Q: What is the target?

A: An aldolase from Rhodospirillales, possibly just one domain of it. The binder is a nanobody, numbered sequentially along its chain.

Target: MSDLLHTVEAKGATSQMNFIAGQEAAFWVRARRNRLLADWFSDLTDENVQSYLRLLLDADFAKVESREAEQWILTKIRNDLMGFGIFLTPEQMRDQLRRCETQALLERAG

Starting nanobody: QVQLQESGGGLVQAGGSLRLSCAASGSSISDDTVGWYRQAPGKQREFVAISPGGSAYFAGSVKGRFTISRDNAKNTVYLQMNSLEPEDTAVYYCNVWGNRRDYWGQGTQVTVSA

Co-folded model of the target and the binder:
Amino acid sequence: MSDLLHTVEAKGATSQMNFIAGQEAAFWVRARRNRLLADWFSDLTDENVQSYLRLLLDADFAKVESREAEQWILTKIRNDLMGFGIFLTPEQMRDQLRRCETQALLERAG
Amino acid sequence: QVQLQESGGGLVQAGGSLRLSCAASGSSISDDTVGWYRQAPGKQREFVAISPGGSAYFAGSVKGRFTISRDNAKNTVYLQMNSLEPEDTAVYYCNVWGNRRDYWGQGTQVTVSA
């Protein structure tokens, strides 16, 4: 259970409605994060944003649970960048994913 | 530049069906992520569906009742809405995540009477 869902449980019936909305928002945030990652990848590699976004969304939303899906996405993007001569450490790659996730959360709240 | 036009809204009785269209002009949206959102009076706009290509993902409240399809030759995306309920009443918007820009239609009204 994410920290966002935990913080939404504060107030009875409103919390249950927010919890359901929180699950829909979490799905959207995950999809938007992948759009922002594709934008960033395209900025580095000149690859088509839409083509790469499709690859990210397909990889992320395969039938793998979210825990394994995040590690899969981190590994995929890092490997893809190596093909363009761009080398990130695992920490650098995770940091970029978190930055895109934070930005997606801000866009959802706005 | 992409322009989106929704159509197919209207008045329908509960239990009925409607098919919304989102026709794009300017450039192809066949590879773009397309979404459907809705806004009921006095409420915030809410997520209905998103399709990043061949896959589609739906809000829990409409899952099993709504589907998305595409006709790339007509540059059009459809939202098939079945088993409509009064709480589905809203203005429905299509949205496209294009190249470095998001595009929105102007919306089409769906009204479901009891």
């Amino acid at each position: 259970m994410s920290d966002l869902l935990h913080t939404v449980e504060a107030k009875g019936a409103t919390s249950q409605m927010n919890f359901i909305a929180g699950q829909e928002a979490a799905f959207w945030v995950r999809a938007r994060r992948n759009r922002l990652l594709a934008d960033w990848f395209s900025d580095l590699t000149d690859e088509n944003v839409q083509s790469y976004l499709r690859l990210l969304l397909d990889a992320d939303f395969a039938k793998v649970e979210s825990r394994e899906a995040e590690q899969w996405i981190l590994t995929k993007i890092r490997n893809d960048l190596m093909g363009f001569g761009i080398f990130l450490t695992p920490e650098q790659m995770r940091d970029q994913l978190r930055r895109c996730e934070t930005q997606a959360l801000l866009e959802r709240a706005g | 530049q992409v322009q989106l036009q929704e159509s197919g809204g209207g008045l329908v009785q509960a239990g009925g069906s409607l098919r919304l269209s989102c026709a794009a002009s300017g450039s192809s949206i066949s590879d773009d992520t397309v979404g459907w959102y809705r806004q009921a009076p006095g409420k915030q706009r809410e997520f209905v569906a998103i399709s990043p290509g061949g896959s589609a993902y739906f809000a829990g409240s409409v899952k099993g009742r709504f589907t998305i399809s595409r006709d790339n030759a007509k540059n059009t995306v459809y939202l098939q809405m079945n088993s409509l309920e009064p709480e589905d009443t809203a203005v429905y918007y299509c949205n496209v995540w294009g190249n470095r820009r998001d595009y929105w239609g102007q919306g089409t009204q769906v009204t479901v009477s009891a």

The structures and binding effects here are model predictions, and experiments might show otherwise.

Q: Where does the nanobody sit?

A: On a largely helical surface, where the target mixes hydrophobic F27, W28, L57 and F61 with polar Q50 and charged R32 and R35. The binder's CDR2 covers target F27, L57 and F61, while CDR3 meets the polar and charged group, with W97 also resting on target W28. Each step is compared with the reference, the best design so far.

Q: What do D31L in CDR1 and G53P and Y57N in CDR2 do?

A: They are predicted to impair binding and are dropped. No reliable pose emerges. Binder D31 and G53 only graze the target, but Y57 lies against target F27 and F61, so losing its ring may matter, though no mutation is isolated.

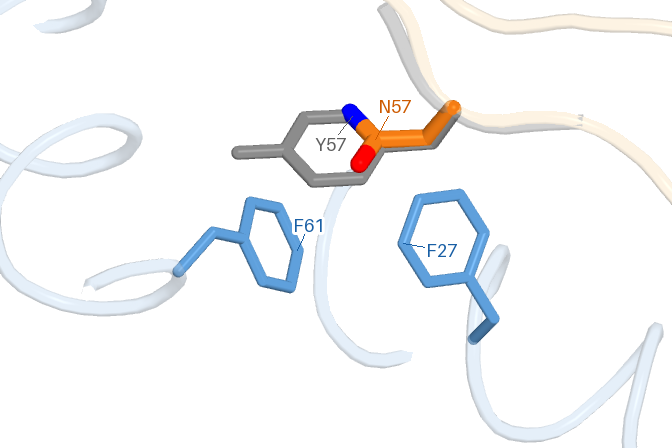
Y57N overlaid on the earlier pose by target F27 and F61, with the old side chain gray, the new one orange and target residues blue. Each close-up shows one of several predicted models, with close polar atoms joined by dashes; the text counts only contacts that most of the models share.

Q: What about A59G in CDR2 with R100K in CDR3?

A: This is a better predicted binder and becomes the reference. Binder K100 forms a salt bridge with target D43, which the arginine only brushed, and framework F47 gains contact with target W28. Position 59 still skims target E24. The charge pair is a plausible cause, but the mutations arrive together.

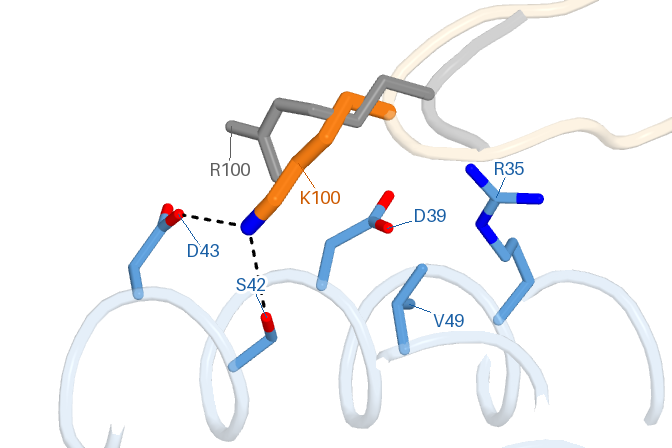
R100K with target R35, D39 and D43.

Q: And D32M, G53S and N99D, one in each CDR?

A: Predicted binding is stronger, and all three carry forward. Binder D99 keeps the asparagine's contact with target V49 and adds hydrogen bonds to target Q50 and, through its backbone, R35. Positions 32 and 53 remain marginal, so the visible gain lies in CDR3.

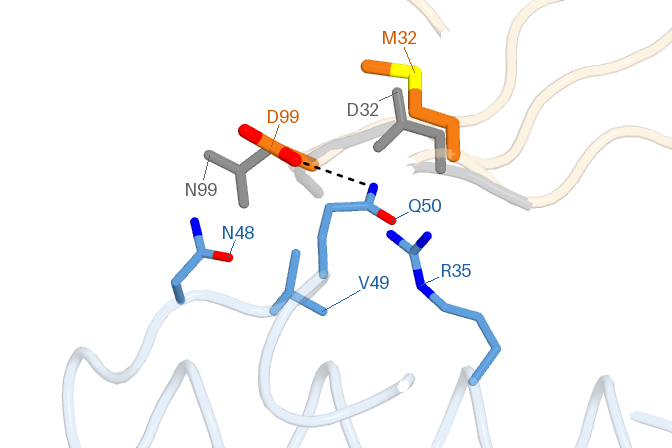
N99D and D32M with target R35, V49 and Q50.

Q: What happens with Y57R?

A: It is predicted to improve binding and is kept. The binder's tyrosine lay against target E24 and F27. Arginine lies along target F27 and F61 and hydrogen-bonds to the F61 backbone. Its long chain and polar tip apparently outweigh the like charge of nearby target R30.

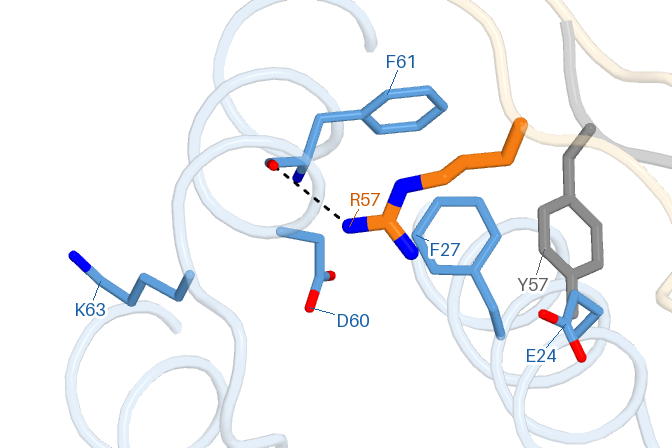
Y57R with target E24, F27 and F61.

Q: How do F58H in CDR2 and D99F fare?

A: The variant is a far poorer predicted binder, lacks a dependable pose and is discarded. Binder F58 hardly reaches target E24, whereas D99 hydrogen-bonds to target Q50. Phenylalanine cannot make that bond, which may explain part of the loss.

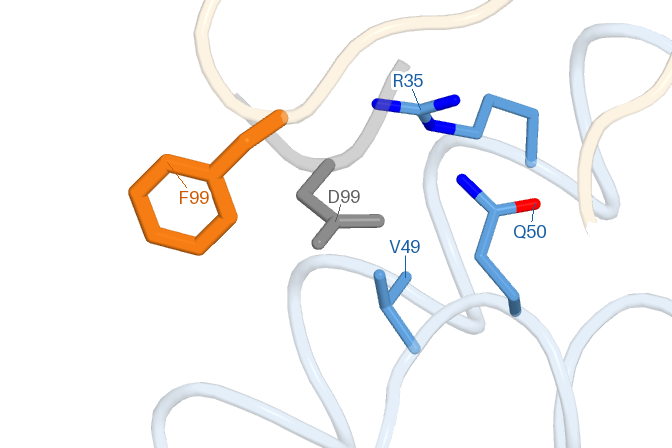
D99F overlaid on the earlier pose by target R35, V49 and Q50.

Q: What of D31G with G98S and R101S in CDR3?

A: Predicted binding is much weaker, so the reference stands. The variant cannot be placed with confidence. In the reference, binder D31 forms a salt bridge with target R54, G98 bonds through its backbone to target R35, and R101 contributes little contact. Removing the acid or crowding the glycine's place could each hurt.

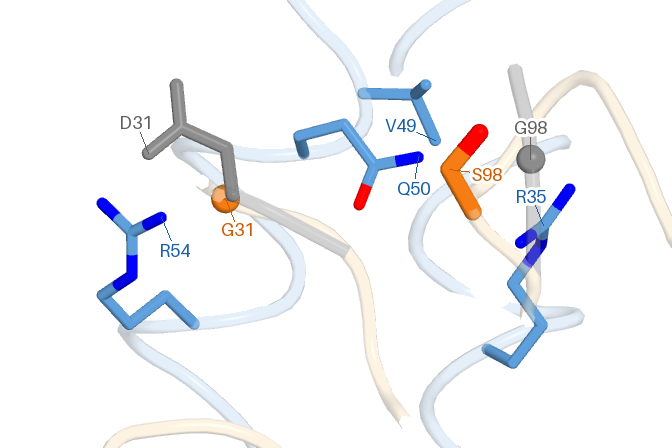
G98S and D31G overlaid on the earlier pose by target R35, Q50 and R54.

Q: And S53G, restoring the original residue?

A: By the model, this design is more likely to bind, and it becomes the reference. Both residues only graze target R54, so contacts do not explain it. Glycine may suit the CDR2 turn.

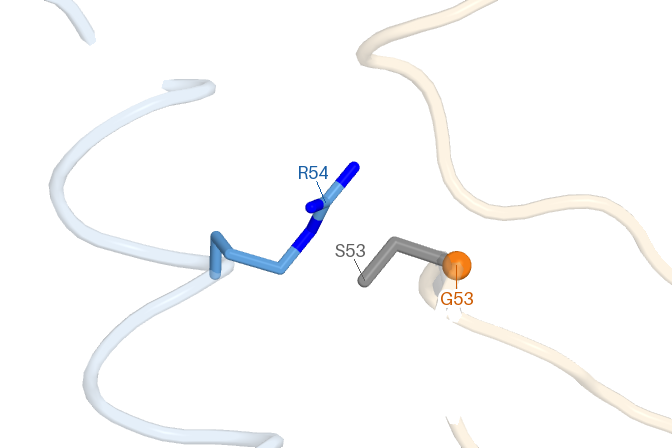
S53G beside target R54.

Q: What do M32D, R57Y and G59P do together?

A: They give a poorer predicted binder and are set aside. Binder Y57 trades the arginine's bond to the target F61 backbone for one to target D58, and P59 reaches target F27. Position 32 stays peripheral. However, binder P52 loses target F61 while gaining R54, and W97 loses its backbone bond to target R35, so the losses may outweigh the gains.

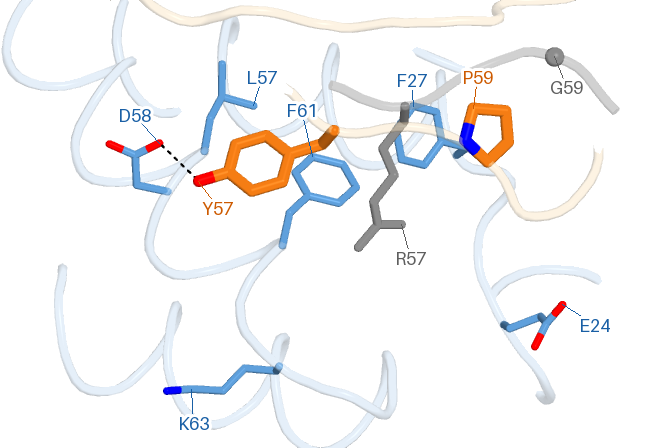
R57Y and G59P with target F27, D58 and F61.

Q: What about T33M in CDR1 with W97S and G98Y?

A: These are predicted to impair binding severely and are not kept. No credible pose remains. Binder T33 has only glancing contacts, but W97 lies against target A31, R32 and R35, and both W97 and G98 make backbone bonds to target R35 and Q50. Stripping the large ring and enlarging its neighbour probably disrupts this core.

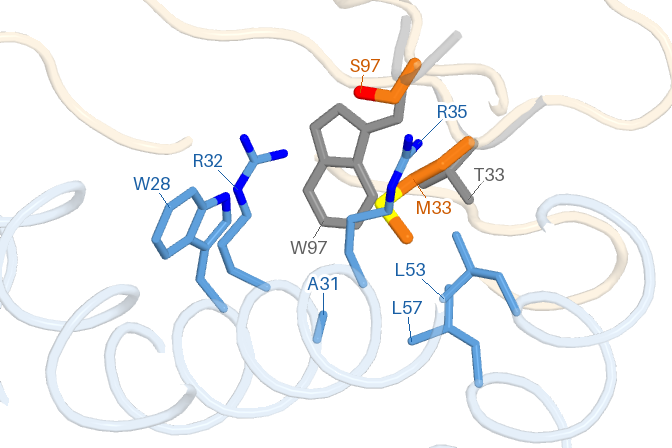
W97S and T33M overlaid on the earlier pose by target A31, R32, R35 and L53.

Q: And R57Y with R101K?

A: Predicted binding is about the same, and the reference stays. Binder Y57 covers target F27, F61 and V64 but gives up the bond to the F61 backbone, perhaps an even trade. Neither residue at 101 holds a steady contact.

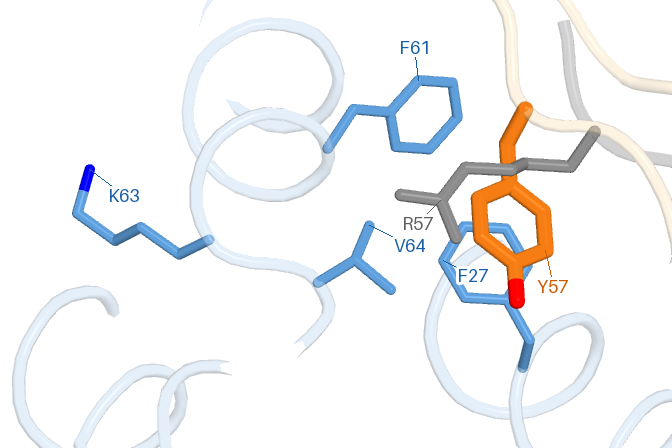
R57Y with target F27, F61 and V64.

Q: What does P52Y do in CDR2?

A: The design is less likely to bind, by the model, so proline stays. Tyrosine still touches target L57 and F61, but the backbone bond to target R54 disappears. Binder R57 and D99 also lose hydrogen bonds, and Y37 loses packing on target W28. Although K100 gains contacts, the bulkier ring seems to unsettle the fit.

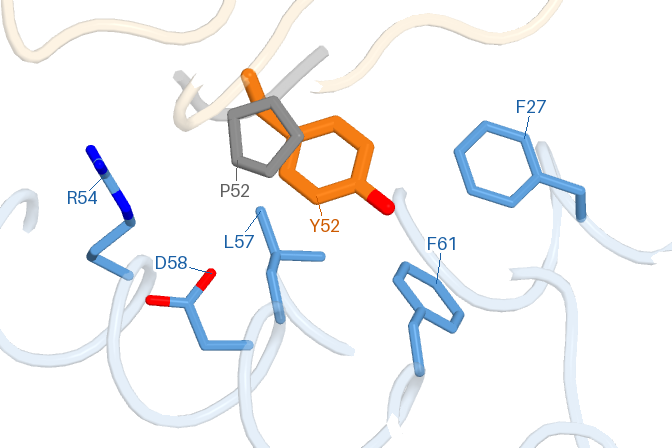
P52Y with target R54, L57 and F61.

Q: What about S30A in CDR1?

A: Predicted binding is essentially unchanged, and the mutation is not adopted. Serine has no steady contact and alanine merely brushes target R54, as expected at the rim of an interface.

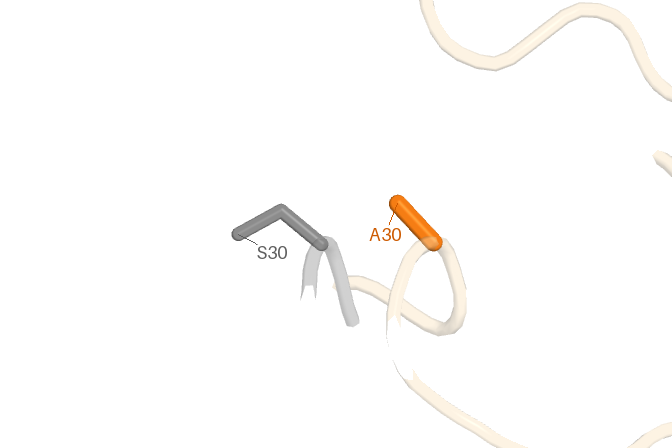
S30A, with no target residue close enough to draw.

Q: And G98N?

A: Alone, it makes a far poorer predicted binder, with no trustworthy pose, and is dropped. The glycine's backbone bonds to target R35 and Q50. That close approach probably needs the room or backbone flexibility that glycine provides.

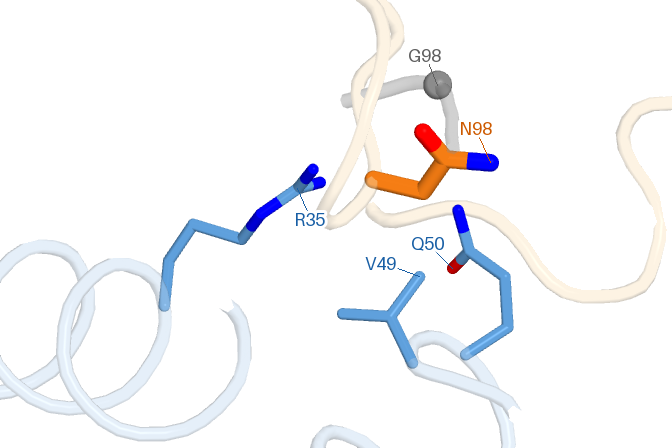
G98N overlaid on the earlier pose by target R35, V49 and Q50.

Q: How does R57Y fare with F58Y?

A: Predicted binding is weaker, and neither is kept. Binder Y57 retains target F27 and F61 without the arginine's hydrogen bond, and Y58 loses the faint touch on target E24. Binder M32 settles against target Q50, apparently without compensating.

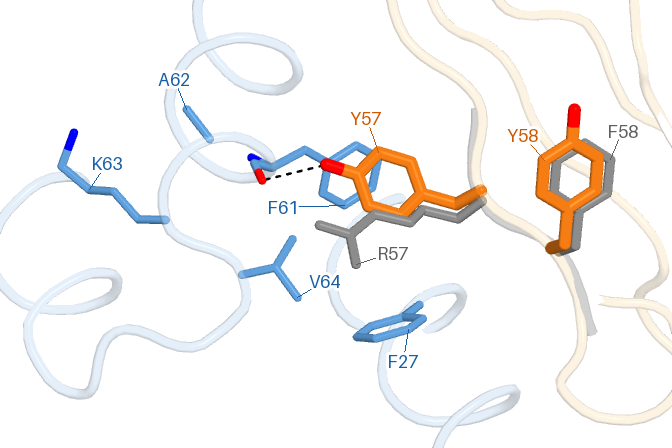
R57Y and F58Y with target F27 and F61.

Q: What about R57Y, G59P and R101K?

A: The combination is predicted to improve binding and becomes the reference. The pose shifts. Binder Y57 replaces the bond to the target F61 backbone with one to target D58, P59 rests on target F27, and the previously detached position 101 bonds through its backbone to target R35. Framework Q44 gains a bond to target R108, while Y37 and W97 lose bonds to target W28 and R35. Since R57Y with R101K was neutral, proline makes the difference here, although it brought no net gain alongside M32D and R57Y.

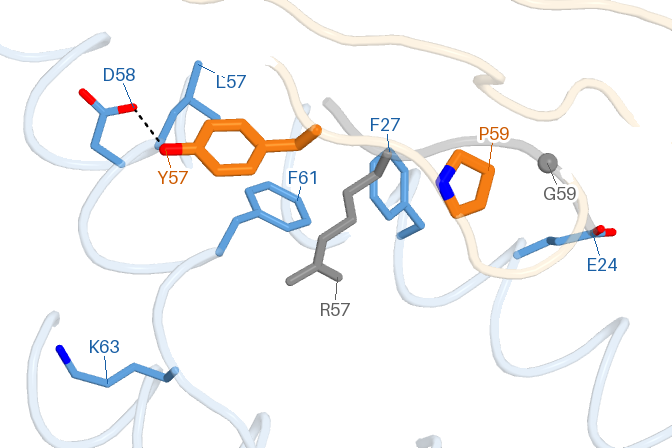
R57Y and G59P with target F27, D58 and F61.

Q: And G53N, G98E and K101S?

A: By the model, this variant is much less likely to bind, and it is discarded. Binder N53 gains a backbone bond to target R54, but positions 98 and 101 both lose theirs to target R35. New bonds from binder T33 and D99 do not rescue it. This fits a need for glycine at 98.

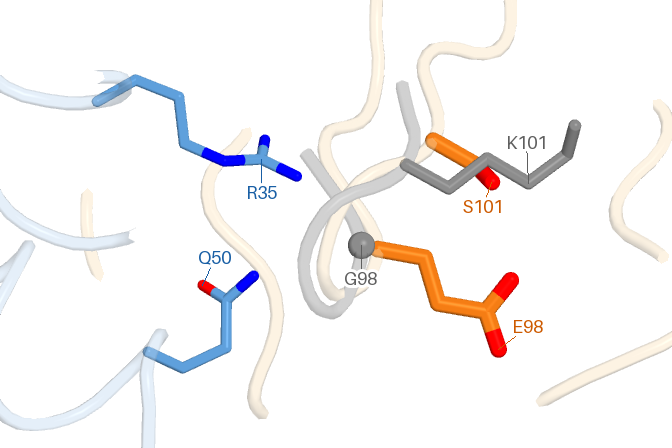
G98E and K101S with target R35 and Q50.

Q: What do I50G in CDR2 and D99G do?

A: Predicted binding is far weaker, with no convincing pose, so the reference holds. Binder I50 covers target F27, while D99 touches target V49 and bonds to Q50. Glycine removes both side chains, and either loss could matter.

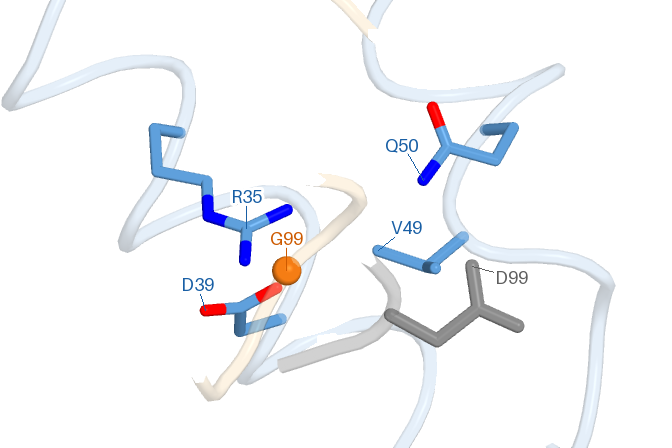
D99G overlaid on the earlier pose by target R35, V49 and Q50.

Q: Which design comes out best?

A: The one carrying D32M, A59P, N99D, R100K and R101K relative to the start. It is a far better predicted binder, with a confidently modelled interface.

Final nanobody: QVQLQESGGGLVQAGGSLRLSCAASGSSISDMTVGWYRQAPGKQREFVAISPGGSAYFPGSVKGRFTISRDNAKNTVYLQMNSLEPEDTAVYYCNVWGDKKDYWGQGTQVTVSA

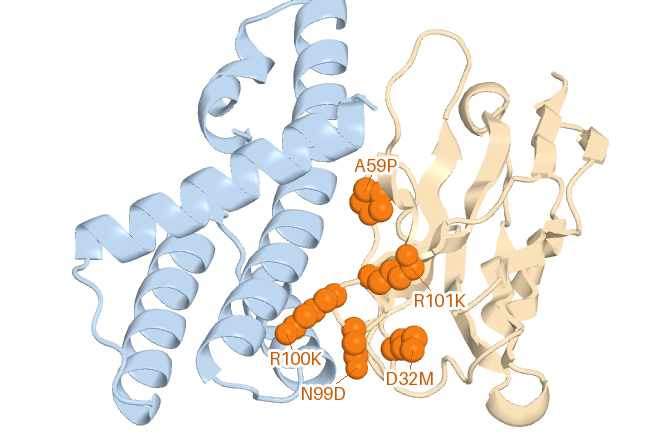
The final complex, with the target pale blue, the binder pale orange and side chains differing from the start as orange spheres.

Q: What does this target want from a binder?

A: The predictions favor a CDR3 fitted closely around target R35 and Q50. That means a large aromatic at binder 97, glycine at 98, a hydrogen-bonding aspartate at 99, and complementary charges, with K100 facing target D43 and D102 facing target R32 and R35. Of these, only the glycine is tested alone.

They also favor hydrophobic cover for target F27, L57 and F61 from binder F47, I50, P52 and P59, with glycine at 53. Position 57 suits a long or aromatic side chain with a polar tip, arginine or tyrosine depending on its neighbours. Framework Y37, R45 and W104 surround target W28.

The predictions argue against any side chain at 98 and a bulky ring at 52. Less certainly, because those mutations come in groups, they disfavor shrinking 50 or 97 and removing the acid at 31 or 99.